# Designing a minibinder against a cyanobacterial transposase domain

Our target was the transposase IS204/IS1001/IS1096/IS1165 zinc-finger domain-containing protein from Cyanophyceae.

Target sequence: MASTRELKILTQLLNLEGIKVISFRQYKGLGIILQIESVSNESICPRCGIKTRQLHQNHKYIIKDLPWGEQQVFLEINKRQFKCKKCQKPFTEDLYFVAKRRKYTKRLANKTVKELLKSDIQTIAIKGNLTTGEIEKMLQDASRENTD

Starting binder: DAAAELDRMAAKAVAMMKGGGSPEEAREFVRELAPKVEEYKKAVADASDDDDDDDDAEELKSILFLLLLIYGRFLQLL

Computed backbone of the complex, before any changes:
Amino acid sequence: MASTRELKILTQLLNLEGIKVISFRQYKGLGIILQIESVSNESICPRCGIKTRQLHQNHKYIIKDLPWGEQQVFLEINKRQFKCKKCQKPFTEDLYFVAKRRKYTKRLANKTVKELLKSDIQTIAIKGNLTTGEIEKMLQDASRENTD
Amino acid sequence: DAAAELDRMAAKAVAMMKGGGSPEEAREFVRELAPKVEEYKKAVADASDDDDDDDDAEELKSILFLLLLIYGRFLQLL
Repeated sequence: MASTRELKILTQLLNLEGIKVISFRQYKGLGIILQIESVSNESICPRCGIKTRQLHQNHKYIIKDLPWGEQQVFLEINKRQFKCKKCQKPFTEDLYFVAKRRKYTKRLANKTVKELLKSDIQTIAIKGNLTTGEIEKMLQDASRENTD
Repeated sequence: DAAAELDRMAAKAVAMMKGGGSPEEAREFVRELAPKVEEYKKAVADASDDDDDDDDAEELKSILFLLLLIYGRFLQLL
């Protein structure tokens, strides 16, 4: 069982606004999986702009984050679907720290792209425990953000 | 004691991550952390030589684990 001290320190080290660590587990040779959740129990409907707390369902989601030294870091979250009070249609919460439609954090993607200025894709894939396909998608996403 | 030292190290790391430190302060903090990590590695190794699964050995392993995470997470900020 994770101690209150461990969870507090992990939440602080994770440093994601509005996110707390509620448990963790270690994998020998892989790193650490942080079970996280949002501190907020509400979300904003993308269609209406109305806040809702009405849960519809959720799905487990595993996200790669920046490693902590030699520890690979994965984030496990029950990604929530809410039901809008006004339009009565479900929507999935937007996780601000995750690259859109990807299973890695924006900060992992950003650092990976910067490292490609100094190294090759194969070296970065091995060091970061990433597939070359993931790195290529990070590059594609970065190109869209930087193009006219 | 060890737990209090960990709490102080964690608080300092967090303050720097939130924009409270200069590059020189960050480098000095890393220099401070490195010998502490080695100190706890030795303490854990010494405790493992005992025929034990006692709470003291497990607490030392937990402290070392968290110190290694602070060290690693903090290096990413440099």

Every structure and outcome here was computed, and none was checked by experiment.

## 1. Position 10

Compared with the starting design, our first baseline, the mutant carrying alanine 10 to valine showed no change in predicted affinity. Both side chains, on the binder's first helix, rested against the target's Ile9, so the extra bulk found no new partner. We kept alanine.

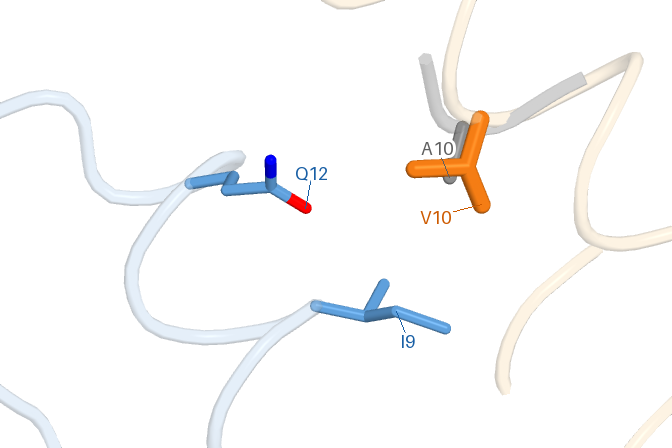
Alanine 10 to valine near Ile9 and Gln12, with the old side chain gray, the new one orange and target residues blue. Each close-up shows one of several predicted models, with close polar atoms joined by dashes; the discussion ignores those that don't recur across predictions.

## 2. Positions 66 and 73

When leucine 66 to phenylalanine and arginine 73 to proline were introduced, the predicted verdict was severe impairment, and both were dropped. On the third helix, Leu66 had touched the target's Glu6, Ile9 and Leu10. Arg73 had lain against target Leu13 and Trp68, hydrogen-bonding to the Leu13 backbone. The mutant could not be placed reliably. Proline disrupts helices, but we could not separate the two effects.

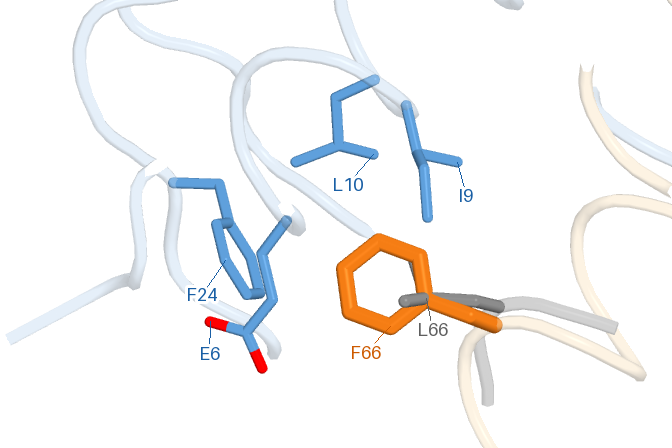
Leucine 66 to phenylalanine, with target Glu6, Ile9, Leu10 and Phe24.

## 3. Position 69

In this binder, leucine 69 to methionine greatly boosted predicted binding. This third-helix residue kept its contacts with the target's Trp68 and Gln71 and now reached Leu10 too. Methionine's longer, flexible chain probably fitted this largely hydrophobic patch better. The backbone of binder Gln76 also gained a hydrogen bond to target Lys111. This became the baseline.

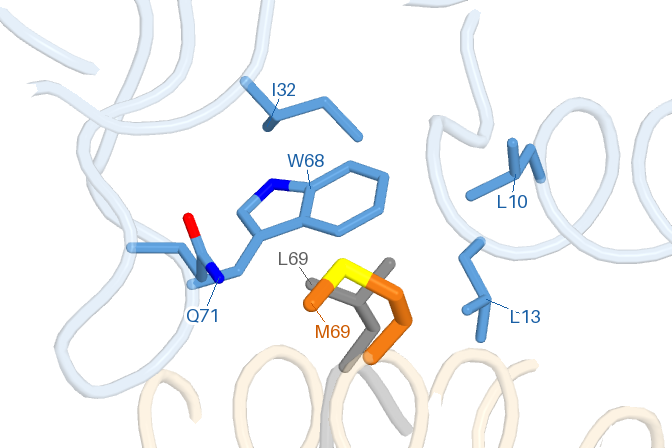
Leucine 69 to methionine, with target Leu10, Leu13, Ile32, Trp68 and Gln71.

## 4. Positions 65 and 72

Against that baseline, the mutant carrying phenylalanine 65 to isoleucine and glycine 72 to alanine showed a large loss of predicted affinity. Phe65 had nestled among the target's Leu10, Phe24, Gln26 and Ile32, while Gly72 had shared a backbone hydrogen bond with target Gly69. No trustworthy bound structure emerged. Losing the broad aromatic ring was a plausible cause, though unproven, and we kept neither mutation.

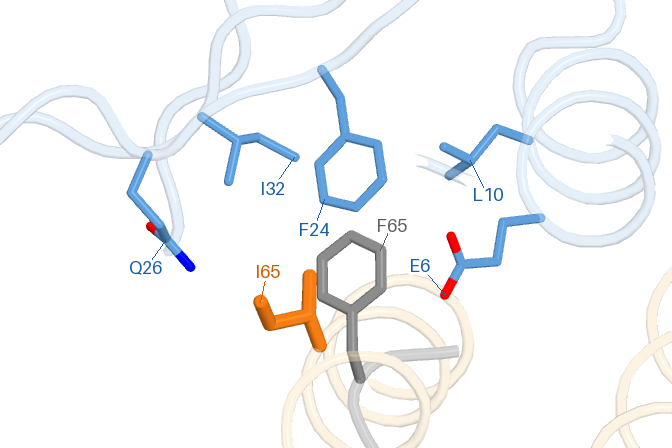
Phenylalanine 65 to isoleucine, with target Glu6, Leu10, Phe24, Gln26 and Ile32.

## 5. Positions 17 and 76

With methionine 17 to isoleucine and glutamine 76 to serine, the predicted verdict was improvement. On the first helix, Ile17 retained the contact with target Leu13 and added Asn15. Near the binder's C-terminus, Ser76 gave up glutamine's contact with target Leu66 and its hydrogen bond to the Pro67 backbone, but kept the backbone bond to Lys111. Either mutation could have helped, and both entered the baseline.

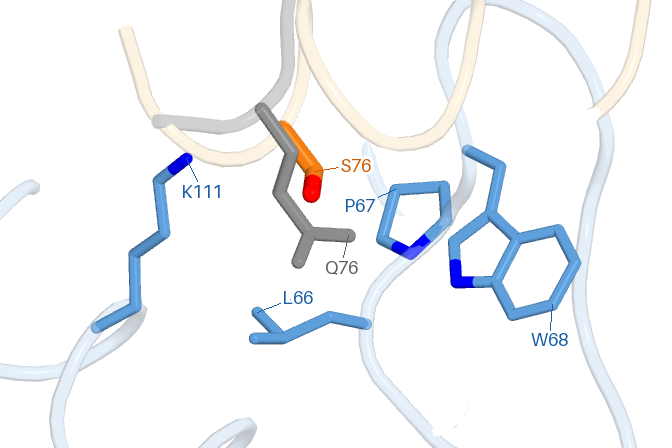
Glutamine 76 to serine, with target Leu66, Pro67, Trp68 and Lys111.

## 6. Position 68

Leucine 68 to arginine did not alter predicted binding. Neither side chain, on the third helix, made lasting contact with the target, which probably explained why a charge was tolerated. A hydrogen bond appeared between binder Lys18 and target Asn15, but the baseline stayed.

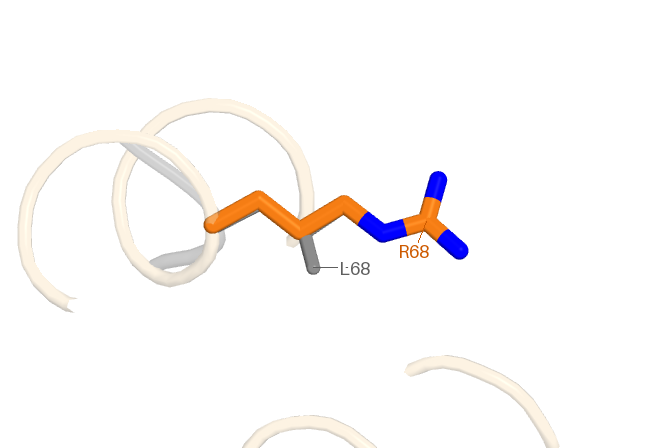
Leucine 68 to arginine, with no target residue near enough to draw.

## 7. Position 66

Relative to the baseline, the mutant carrying leucine 66 to arginine lost a great deal of predicted affinity. Like leucine, arginine lay against the target's Arg5, Glu6 and Ile9, but it brought a positive charge close to Arg5, suggesting repulsion. Despite new contacts from binder Phe65 and Ile70, Leu6 lost touch with target Ile9, and Asp7 lost its salt bridge to target Arg5. We kept leucine.

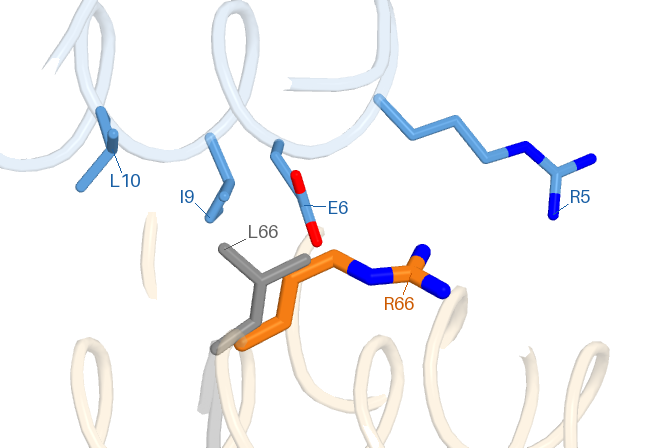
Leucine 66 to arginine, with target Arg5, Glu6, Ile9 and Leu10.

## 8. Position 70

When isoleucine 70 to arginine went in, the predicted verdict was severe impairment. Ile70, on the third helix, had leaned on the target's Leu13, and the mutant had no dependable binding arrangement. A long, charged side chain presumably suited this greasy surface poorly, so isoleucine stayed.

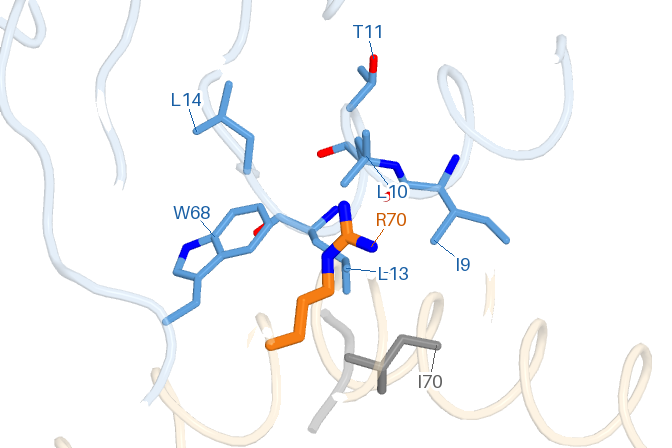
Isoleucine 70 to arginine, laid onto the earlier design's pose, with target Ile9, Leu10, Thr11, Leu13, Leu14 and Trp68.

## 9. Position 76

Serine 76 to aspartate left predicted binding about the same. The backbone hydrogen bond to target Lys111 disappeared, and aspartate only grazed Pro67 and Lys111, forming no salt bridge. Meanwhile, binder Ile70 picked up target Ile9. The lost bond was apparently dispensable or compensated for, and we kept serine.

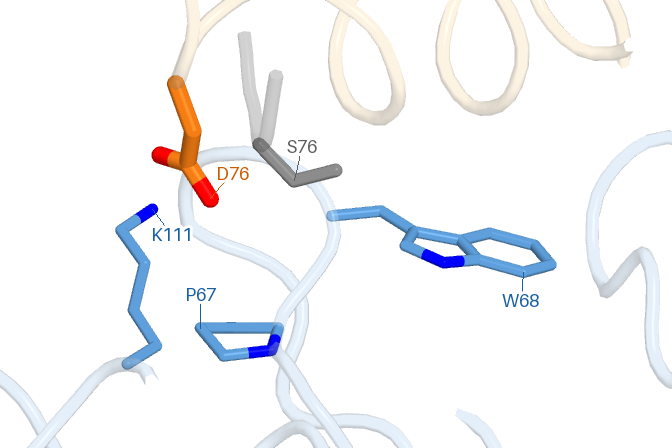
Serine 76 to aspartate, with target Pro67, Trp68 and Lys111.

## 10. Position 72

Compared with the baseline, the mutant carrying glycine 72 to histidine showed no change in predicted affinity. Histidine preserved the backbone bond to target Gly69 and added contact with Trp68. Binder Arg73 no longer sat near the like-charged target Arg107, but Leu75 lost contact with target Gly69. We kept glycine, though this room for a larger residue cast more suspicion on position 65 in mutant 4.

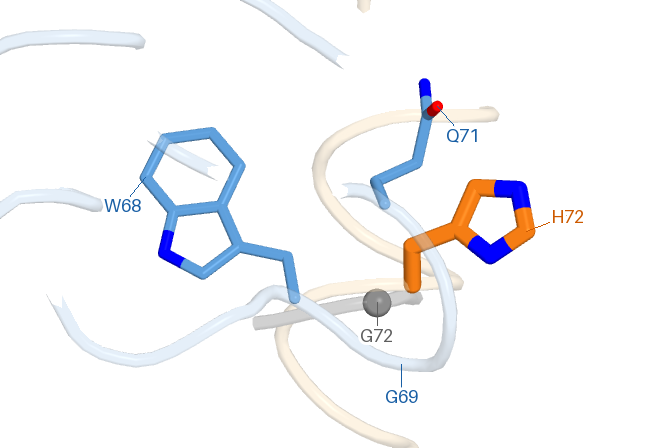
Glycine 72 to histidine, with target Trp68, Gly69 and Gln71.

## 11. Position 74

With phenylalanine 74 to methionine, the predicted verdict was improvement. Neither residue, late in the third helix, touched the target consistently, so the contacts did not explain the gain. This became the baseline.

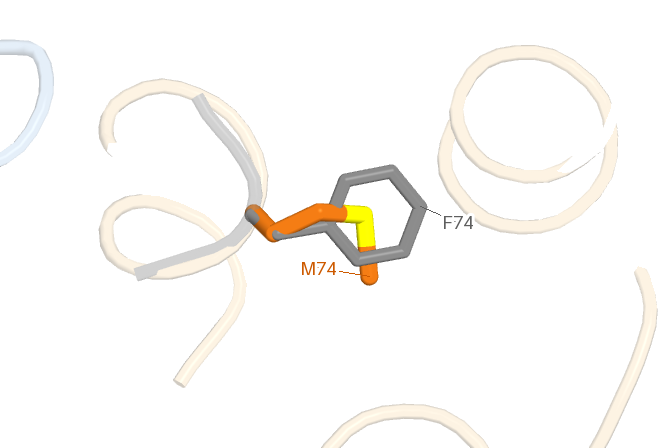
Phenylalanine 74 to methionine, with no target residue within drawing range.

## 12. Position 3

Alanine 3 to glutamate did not alter predicted binding. At the start of the first helix, alanine had only brushed the target's Arg5, whereas glutamate lay against it and formed a salt bridge. Water competes for exposed charges, which may have limited the benefit. We kept alanine.

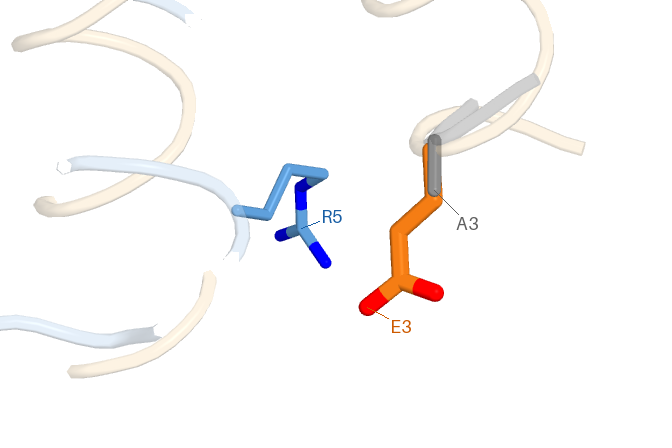
Alanine 3 to glutamate, with target Arg5.

## 13. Position 66

Against the baseline, the mutant carrying leucine 66 to phenylalanine, this time alone, lost predicted affinity. The ring kept target Glu6 but traded Arg5 and Ile9 for Leu10 and Phe24, while binder Phe65 and Met69 both lost contact with Leu10. It seemed to crowd out its own neighbors. Leucine stayed, apparently suiting this site in size as well as charge.

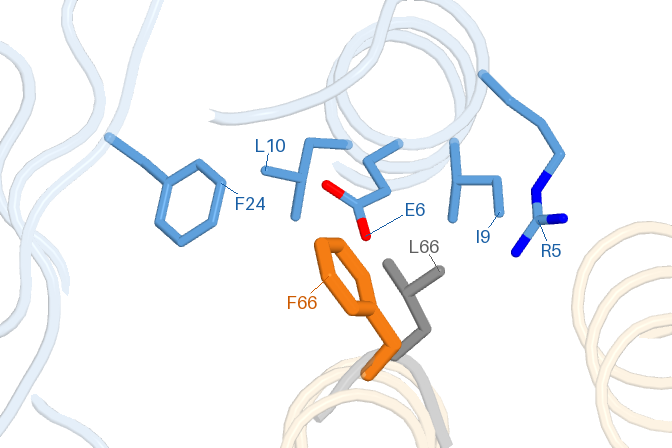
Leucine 66 to phenylalanine, with target Arg5, Glu6, Ile9, Leu10 and Phe24.

## 14. Positions 54 and 75

When aspartate 54 to glutamate and leucine 75 to glutamine were introduced, the predicted verdict was no change. Both sat on the third helix. Position 54 never engaged the target steadily, and Gln75 touched target Gly69 as leucine had, suggesting that this contact did not need a hydrophobic side chain. Neither was carried forward.

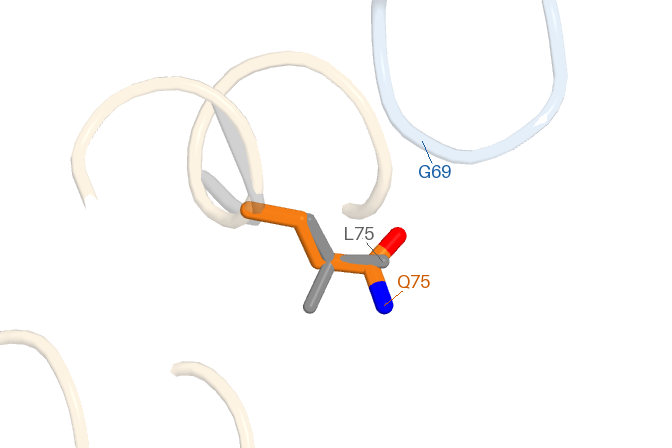
Leucine 75 to glutamine, with target Gly69.

## 15. Positions 68 and 75

Together, leucine 68 to arginine and leucine 75 to glutamine did not alter predicted binding. Arg68 again formed no persistent contact, and Gln75 again met target Gly69. Both sites appeared to accept polar residues, and the baseline stood.

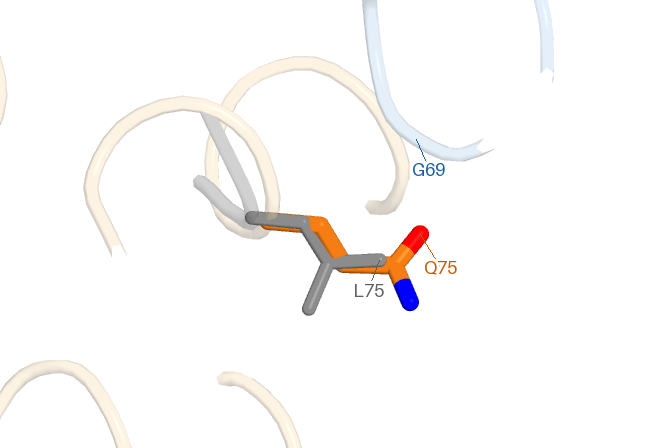
Leucine 75 to glutamine in this double mutant, with target Gly69.

## 16. Position 17

Relative to the baseline, the mutant carrying isoleucine 17 to arginine showed a large loss of predicted affinity. Isoleucine had covered the target's Leu13 and Asn15, while arginine left both and merely skimmed target Leu66. New hydrogen bonds from binder Ser76 to the backbone of target Pro67 and Gly69 did not compensate. Leu13 seemed to need a hydrophobic partner here, as methionine and isoleucine had both been, so isoleucine stayed.

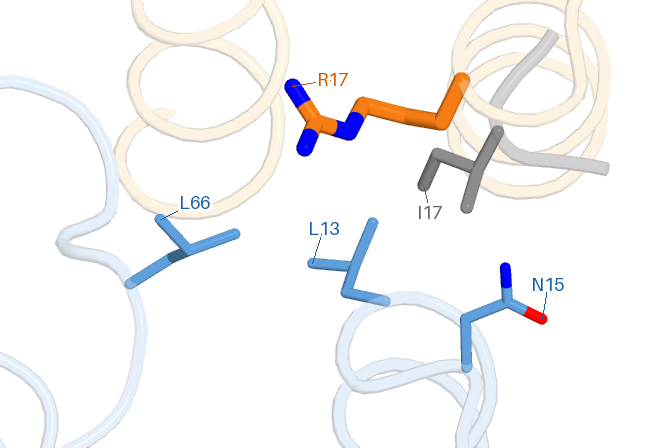
Isoleucine 17 to arginine, with target Leu13, Asn15 and Leu66.

## 17. Positions 7 and 62

With aspartate 7 to alanine and serine 62 to asparagine, the predicted verdict was no change. Ala7 lost the salt bridge to target Arg5, and Asn62 gave up serine's hydrogen bond to target Glu6, barely reaching either residue. Binder Phe65 also slipped off target Leu10. However, binder Leu6 now touched Arg5 and Glu59 formed a salt bridge with it, perhaps offsetting the losses. We kept neither mutation.

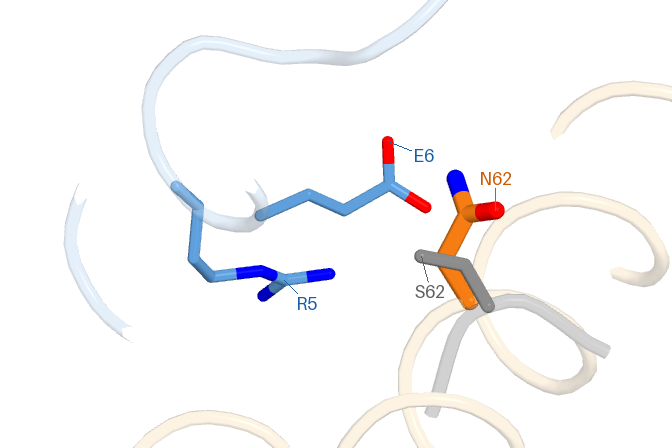
Serine 62 to asparagine, with target Arg5 and Glu6.

## What this target wants from a binder

The best design was mutant 11, carrying methionine 17 to isoleucine, leucine 69 to methionine, phenylalanine 74 to methionine and glutamine 76 to serine. Its modelled interface was confident, and its predicted binding was far better than at the start.

Final binder: DAAAELDRMAAKAVAMIKGGGSPEEAREFVRELAPKVEEYKKAVADASDDDDDDDDAEELKSILFLLLMIYGRMLSLL

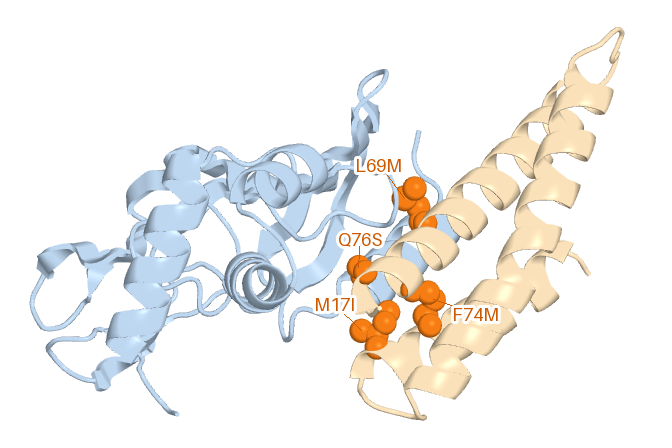
The final complex, with the target pale blue, the binder pale orange and side chains that differ from the start as orange spheres.

The predictions favored well-fitted hydrophobic side chains over the target's Ile9, Leu10, Leu13, Phe24 and Trp68. That meant flexible methionine at binder position 69, medium-sized leucine at 66, and nonpolar residues such as isoleucine at 17 and 70. They also supported keeping aromatic Phe65 and backbone-bonding Arg73, although these were only changed in double mutants. Methionine was preferred at 74, for reasons the contacts did not reveal.

Binder positions 3, 10, 54, 68, 72, 75 and 76 tolerated the substitutions that left them little to gain, as did 7 and 62 together, and an extra salt bridge to target Arg5 brought no predicted benefit. What the predictions argued against was arginine at 17, 66 or 70, a bulky ring at 66 and, less certainly, proline at 73.